The target was ferrous iron transport protein A from Eubacteriales, a small protein associated with bacterial iron uptake. The sequence used may represent a single domain of it.

Target sequence: MLKLNECAIGGRYVVDSVQVDEGITRRLEALGVNEGTPVNILNKKGSGSVIIKVRGTRLALGKRLSDGITVREEHGV

Starting minibinder, 92 residues: GEEVLYEILLELEDNDVDYKDEKALKKVVKKFLKDNDMTLVSFKKKKDKKFKDKGELEYYIILEEDGNLVKVKMKITPSSDGSAIMEATYLN

Computed backbone of the complex, before any changes:
Amino acid sequence: MLKLNECAIGGRYVVDSVQVDEGITRRLEALGVNEGTPVNILNKKGSGSVIIKVRGTRLALGKRLSDGITVREEHGV
Amino acid sequence: GEEVLYEILLELEDNDVDYKDEKALKKVVKKFLKDNDMTLVSFKKKKDKKFKDKGELEYYIILEEDGNLVKVKMKITPSSDGSAIMEATYLN
């Protein structure tokens, strides 16, 4: 289990959980970000904010939001 | 180029700006652009009296890089904890 802000820049991951307020959850879902969604990490800062790419769209997520999203590495066996 | 859009978004988060405070946002963006050899030409909040308060903020930015004007739309969805989802796109 990794928080979104713990991921490596350039890495590809799959969303495992989204634990943020309901309004943000709905917005993320409208942008295609939910459990099972593959995401790429484009950039991040040590403060915890992250730029991701999902379904061709680039999003910036602040530290508190990136702390509330967990991912796993994109791979099965 | 496109990297500057991402860096602007990250810079806003690092400065803990109130996303509803257009003046504060403009100040951070202006300083960031100047520090990266660019110039802020215009920074405006979208005026939409009929559709206000949808929980989403839109700002239109015109900047100059190497004599070229670049137009950007910045969309911000603030969260209750002071953070945000932010999205920036080029306009032609």

The site spanned a sheet and the helices beside it. The binder's first helix lay across the target's strands, over Lys45, Ile51 and Ala60. Its fourth strand paired with the target's backbone at Ala60 and Gly62, next to a helical surface bearing Ile24, Arg27 and Leu28.

All structures and outcomes here were computed, with each ranking drawn from a predicted interface and none from an experiment.

## Round 1: positions 10 and 14

Changing the binder's leucine 10 to isoleucine and aspartate 14 to phenylalanine gave a design that ranked far lower than the start. No reliable complex was predicted. Leu10 had rested against the target's Asn43, Lys45, Ser49 and Ile51, while Asp14 had formed a salt bridge with Lys45 and a hydrogen bond to Ser47. Phenylalanine can make neither bond, a plausible cost, though the altered branching at position 10 may also have mattered.

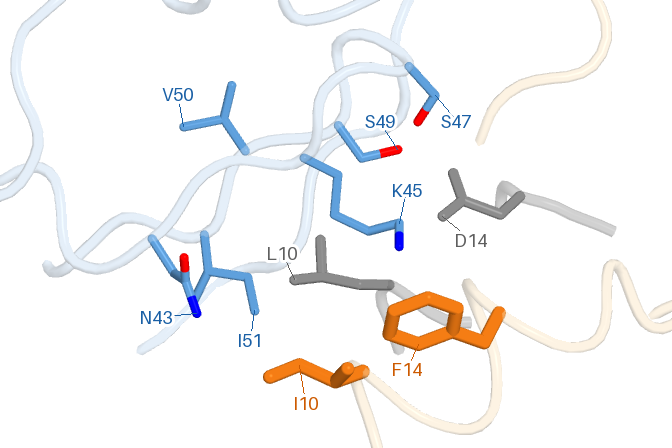
Leucine 10 to isoleucine and aspartate 14 to phenylalanine near the target's Asn43, Lys45, Ser47 and Ile51, with old side chains gray, new ones orange and target residues blue. Dashes in these pictures mark polar contacts in a single prediction; the text counts only contacts that most of the models share.

## Round 2: positions 10 and 79

With leucine 10 to tyrosine and serine 79 to isoleucine, the binder ranked lower. Tyr10 retained only the target's Lys45 among leucine's partners, and the binder's Asp14 lost its salt bridge to that lysine. Ile79, on the third strand, kept the target's Ile24 and added Leu65. The ring may have fitted poorly where leucine had sat, outweighing that gain.

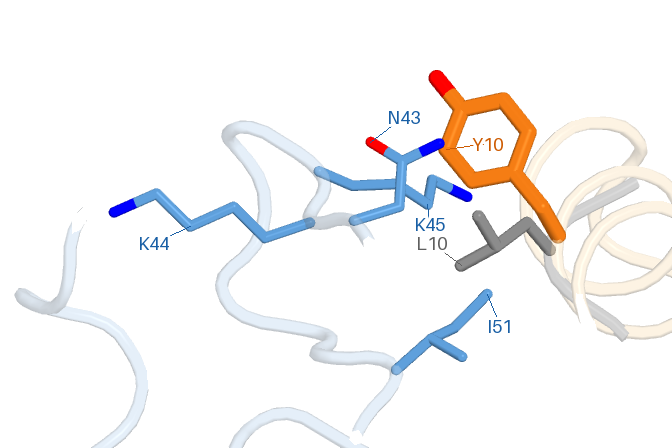
Leucine 10 to tyrosine near the target's Asn43, Lys44, Lys45 and Ile51, with the old binder laid onto the new pose.

## Round 3: positions 9 and 85

The substitutions leucine 9 to aspartate and isoleucine 85 to leucine ranked far lower, leaving the binder's placement uncertain. Leu9 had covered the target's Ile51 and Ala60, and Ile85 had nestled among its Ile24, Arg27, Leu28 and Leu61. Burying a carboxylate is costly, and leucine favors strands less than isoleucine does, so either change could have been responsible.

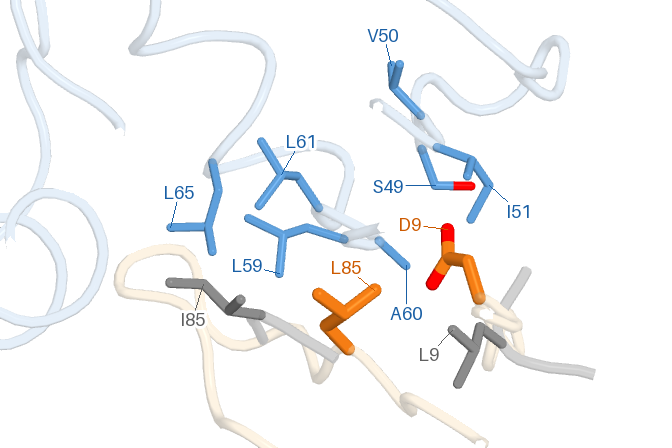
Isoleucine 85 to leucine and leucine 9 to aspartate, laid onto the earlier pose near the target's Ile51, Ala60, Leu61 and Leu65.

## Round 4: positions 6, 10, 79 and 87

This round combined tyrosine 6 to aspartate, leucine 10 to isoleucine, serine 79 to aspartate and glutamate 87 to proline. It ranked far lower, without a trustworthy model of the complex. Tyr6 had lain against the target's Leu42, Ile51 and Arg58, a surface aspartate could hardly cover. Proline, lacking an amide hydrogen, may also have disrupted the binder's fourth strand.

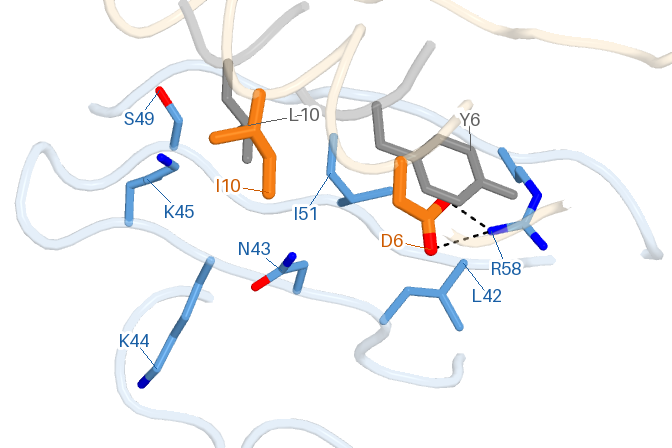
Leucine 10 to isoleucine and tyrosine 6 to aspartate beside the target's Leu42, Lys45, Ile51 and Arg58.

## Round 5: positions 13 and 84

A lower ranking followed glutamate 13 to arginine and alanine 84 to phenylalanine. The binder could not be placed with confidence. Glu13 had touched the target's Ser49 and Gly62, and Ala84 had shared a backbone hydrogen bond with Gly62. Arginine may have been repelled by the target's nearby Lys63, or the ring may have crowded the paired strands.

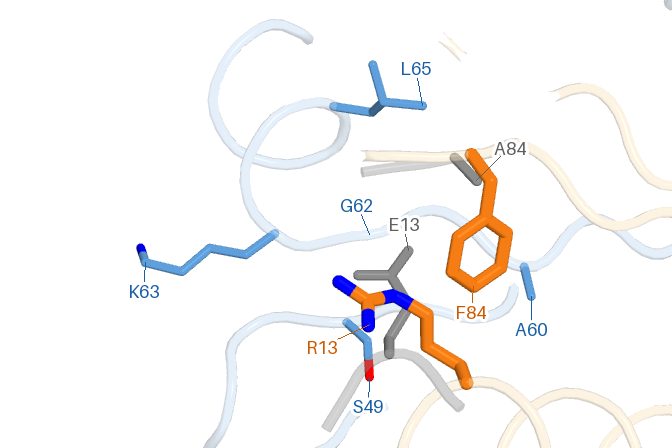
Glutamate 13 to arginine and alanine 84 to phenylalanine near the target's Ser49, Gly62 and Lys63.

## Round 6: position 54

On its own, lysine 54 to leucine ranked about level with the start and was not kept. Neither side chain held a consistent contact with the target from this spot on the binder's second strand, in keeping with the neutral result.

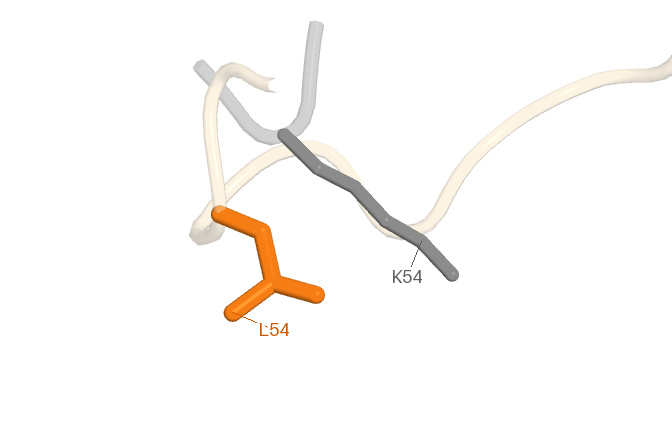
Lysine 54 to leucine, with no target residue close enough to be drawn.

## Round 7: positions 9, 60, 85 and 86

Together, leucine 9 to histidine, tyrosine 60 to glutamate, isoleucine 85 to tyrosine and methionine 86 to glycine ranked far lower. No dependable arrangement emerged. The binder's Leu9, Ile85 and Met86 had all supplied nonpolar contact around the target's Ala60 and Leu61, so much of the central interface changed at once. The binder's Tyr60 had no stable target partner, but replacing it might have disturbed the fold.

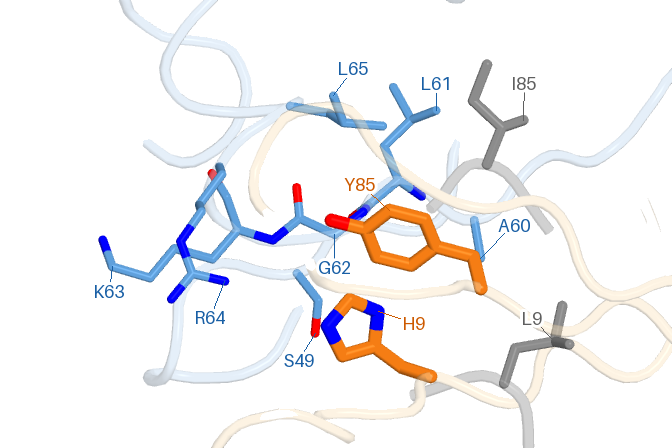
Isoleucine 85 to tyrosine and leucine 9 to histidine, laid onto the earlier pose near the target's Ala60, Leu61 and Leu65.

## Round 8: positions 6 and 83

The binder ranked lower with tyrosine 6 to glutamate and serine 83 to tryptophan. Glu6 still reached the target's Leu42 and Ile51 but lost tyrosine's contact and hydrogen bond with Arg58, despite its complementary charge. Trp83 spread from the target's Gly62 onto Ala60 and Leu61, while the binder's Ser79 and Ser80 lost contacts with the target's Ile24 and Asp21. The added bulk apparently did not make up for those losses.

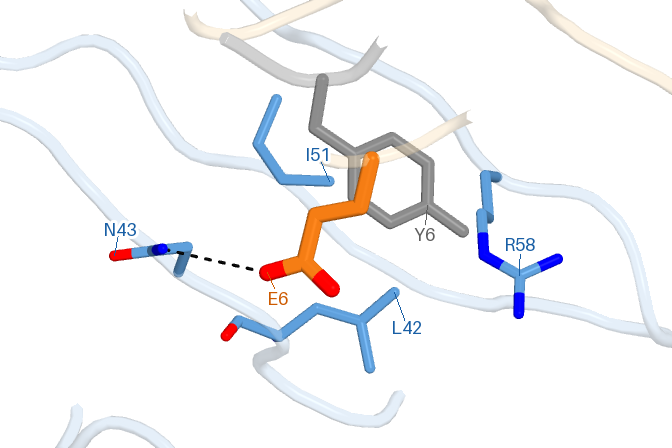
Tyrosine 6 to glutamate beside the target's Leu42, Asn43, Ile51 and Arg58.

## Round 9: positions 14 and 83

Trimming aspartate 14 to alanine and serine 83 to alanine left the design ranked far lower, its docking unresolved. Ser83 had only rested on the target's Gly62, whereas Asp14 had bonded to both Lys45 and Ser47. Losing the carboxylate seemed the likelier cause, although it was not tested alone.

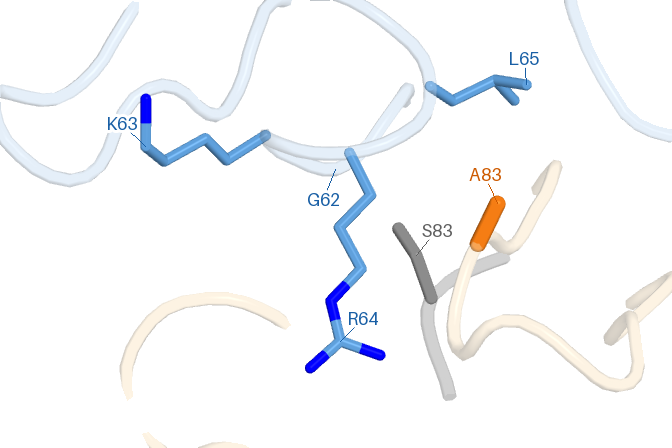
Serine 83 to alanine near the target's Gly62, Lys63, Arg64 and Leu65.

## Round 10: positions 11, 14, 78 and 86

Next came glutamate 11 to aspartate, aspartate 14 to glutamate, proline 78 to isoleucine and methionine 86 to alanine, which ranked lower. The predicted complex was unreliable. The binder's Glu11 and Pro78 had merely grazed the target's Lys45 and Ile24, respectively, and Met86 had lain on Ala60. Both acidic substitutions preserved charge, so side-chain reach near Lys45 may have mattered, but the effects could not be separated.

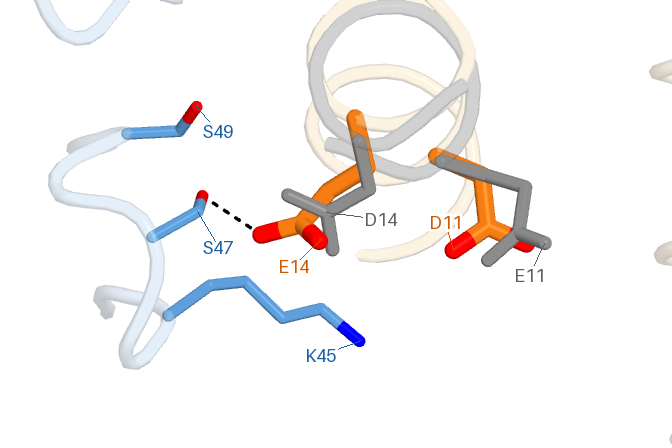
Aspartate 14 to glutamate and glutamate 11 to aspartate near the target's Lys45, Ser47 and Ser49.

## Round 11: positions 54, 86, 87 and 88

The combination of lysine 54 to leucine, methionine 86 to glycine, glutamate 87 to isoleucine and alanine 88 to isoleucine ranked higher. All were carried forward in the best design so far.

Glu87 had lain against the target's Thr57 and Leu59, whereas Ile87 met Leu31 and Leu59, putting a nonpolar, strand-favoring residue against a nonpolar patch. Gly86 gave up side-chain contact with the target's Ala60 but preserved the backbone hydrogen bond. Leu54 and Ile88 had no lasting target contacts. Elsewhere, the binder's Asp16 gained a salt bridge with the target's Lys63, and Tyr6 lost its hydrogen bond to Arg58. Ile87 offered an appealing explanation, but no variant isolated it.

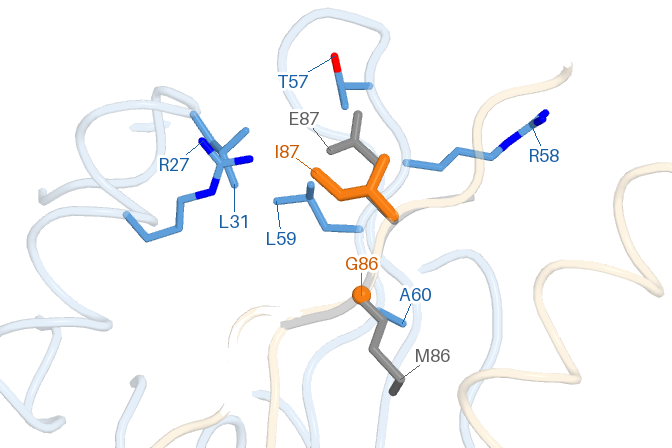
Glutamate 87 to isoleucine and methionine 86 to glycine near the target's Leu31, Thr57, Leu59 and Ala60.

## Round 12: positions 9 and 55

Adding leucine 9 to phenylalanine and glycine 55 to glutamate produced a design that ranked higher, and it became the best design so far. Phe9 sat on the target's Ala60, as leucine had, and position 55 remained without a regular partner. The binder's Tyr6 gained contact with the target's Leu59 and Ala60 and a hydrogen bond to the Arg58 backbone. The larger ring may have reseated the helix, or replacing glycine may have steadied the second strand.

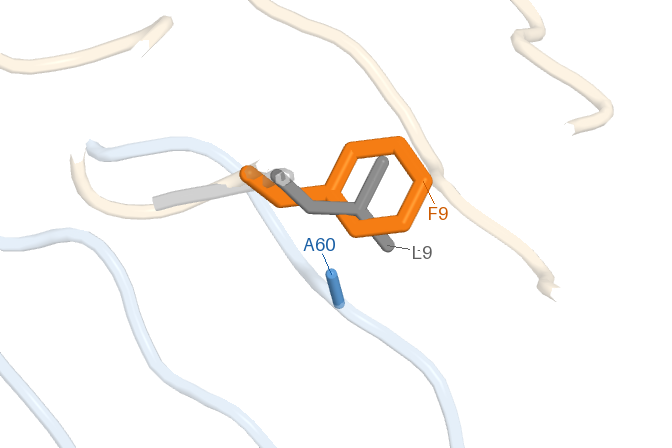
Leucine 9 to phenylalanine beside the target's Ala60.

## Round 13: positions 75 and 80

Substituting lysine 75 to tyrosine and serine 80 to arginine ranked far lower than the best design so far. The prediction gave no credible complex. Lys75, on the third strand, had sat near the target's like-charged Arg27, and Ser80, in a loop, had only brushed Asp21. Both changes looked electrostatically reasonable, so the contacts did not explain the drop.

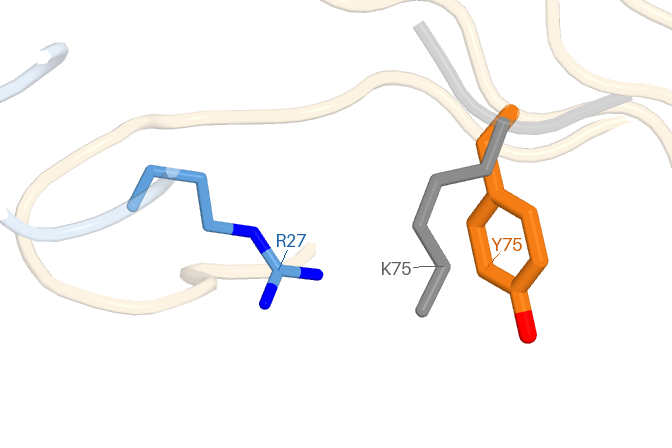
Lysine 75 to tyrosine, laid onto the earlier pose near the target's Arg27.

## Round 14: positions 14 and 84

A variant carrying aspartate 14 to tyrosine and alanine 84 to tryptophan ranked far lower, with no well-defined position on the target. It removed the carboxylate that bonded to the target's Lys45 and Ser47, and placed a large ring where the binder's backbone paired with Gly62. Either could have unseated the binder.

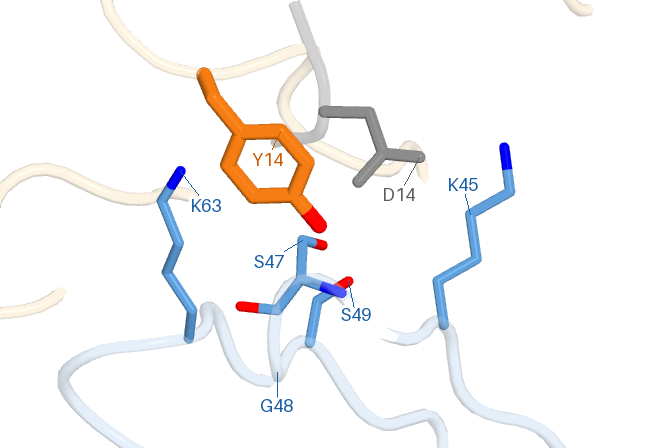
Aspartate 14 to tyrosine, laid onto the earlier pose near the target's Lys45, Ser47 and Ser49.

## Round 15: position 85

The single substitution isoleucine 85 to tyrosine ranked lower. Tyr85 kept the target's Ile24, Arg27, Leu28 and Leu61 and also reached Leu31, Leu59 and Leu65. However, the binder's Phe51 and Ser83 lost touch with the target's Ala30 and Gly62, respectively. The ring may have wedged the surfaces apart or brought its hydroxyl into an unsuitable, oily pocket.

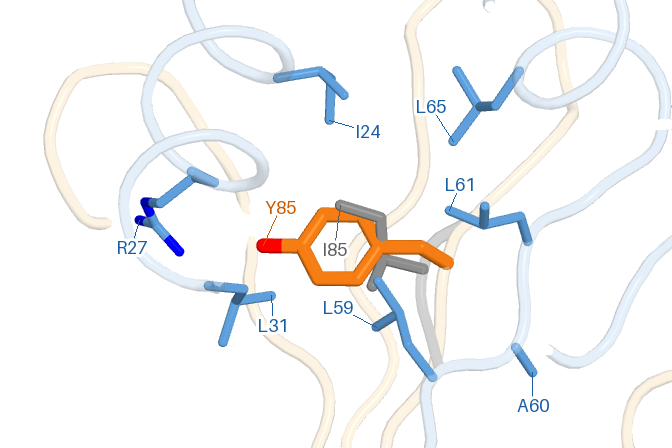
Isoleucine 85 to tyrosine among the target's Ile24, Arg27, Leu31, Leu59, Leu61 and Leu65.

## Round 16: position 75

By itself, lysine 75 to glutamate ranked far lower, and the complex could no longer be modelled reliably. An acid near the target's Arg27 might have been expected to help, so the contacts offered no explanation. Lys75 may have served the binder's own structure, which would also fit round 13.

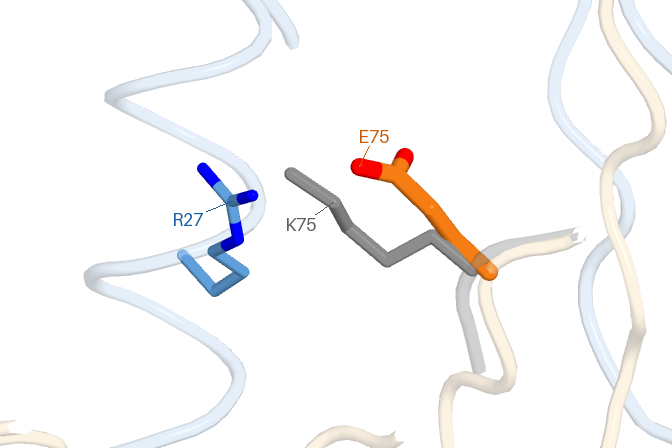
Lysine 75 to glutamate, laid onto the earlier pose near the target's Arg27.

## Round 17: positions 6, 10, 14 and 56

With tyrosine 6 to histidine, leucine 10 to tryptophan, aspartate 14 to glutamate and glutamate 56 to asparagine, the design ranked lower. His6 lost the target's Leu59 and Ala60 and the hydrogen bond to the Arg58 backbone, and Trp10 lost Ser49. Glu14 preserved the salt bridge to the target's Lys45 but not the bond to Ser47, while Asn56 gave up the salt bridge with Arg27. These losses probably added up.

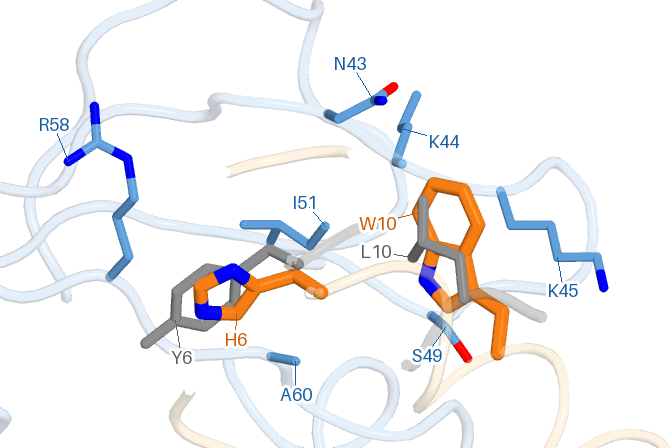
Leucine 10 to tryptophan and tyrosine 6 to histidine near the target's Asn43, Lys45, Ile51, Arg58 and Ala60.

## Round 18: position 78

Changing only proline 78 to phenylalanine ranked higher, and the substitution was kept. Like proline, Phe78 just skimmed the target's Ile24. Nearby, the binder's Asp81 gained a hydrogen bond to the backbone of the target's Asp21, and Ser83 gained contact with Ile24 and Leu65, while Phe51 lost Arg27 and Ala30. The benefit was probably indirect, through a reshaped third strand and loop.

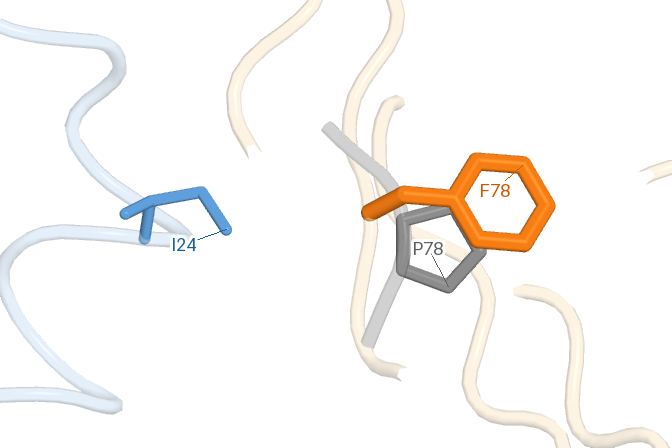
Proline 78 to phenylalanine beside the target's Ile24.

## The final design

The best design overall carried the substitutions from rounds 11, 12 and 18. It ranked far higher than the start, and its interface was predicted with confidence.

Final sequence: GEEVLYEIFLELEDNDVDYKDEKALKKVVKKFLKDNDMTLVSFKKKKDKKFKDLEELEYYIILEEDGNLVKVKMKITFSSDGSAIGIITYLN

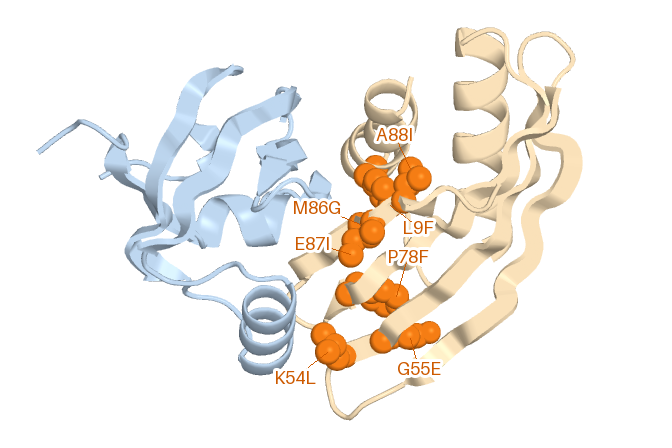
The whole final complex, with the target pale blue, the binder pale orange and side chains that differ from the start shown as orange spheres.

## What the predictions favored

The predictions favored a binder strand paired through positions 84 and 86 with the backbone of the target's Gly62 and Ala60. Isoleucines at 85 and 87 covered the target's nonpolar patch of Ile24, Leu28, Leu31, Leu59, Leu61 and Leu65. On the binder's helix, the preferred set was aromatic Tyr6 and Phe9 over the target's Ala60, with Leu10 between Lys45 and Ile51.

Acidic residues suited the rim. The binder's Glu11, Asp16, Glu56 and Asp81 formed salt bridges with the target's Lys45, Lys63, Arg27 and Arg64, respectively. Asp14 lay against the target's Lys45 and hydrogen-bonded to Ser47, and every variant replacing it ranked lower, though always with other substitutions present.

Single substitutions supported phenylalanine over proline at binder position 78, and argued against tyrosine at 85 and glutamate at 75. Combined substitutions suggested, less firmly, avoiding acids or histidine at 6 and 9, and large rings at 10, 14 and 84. Neither wider contact nor an apparently better charge match was enough by itself to improve predicted binding.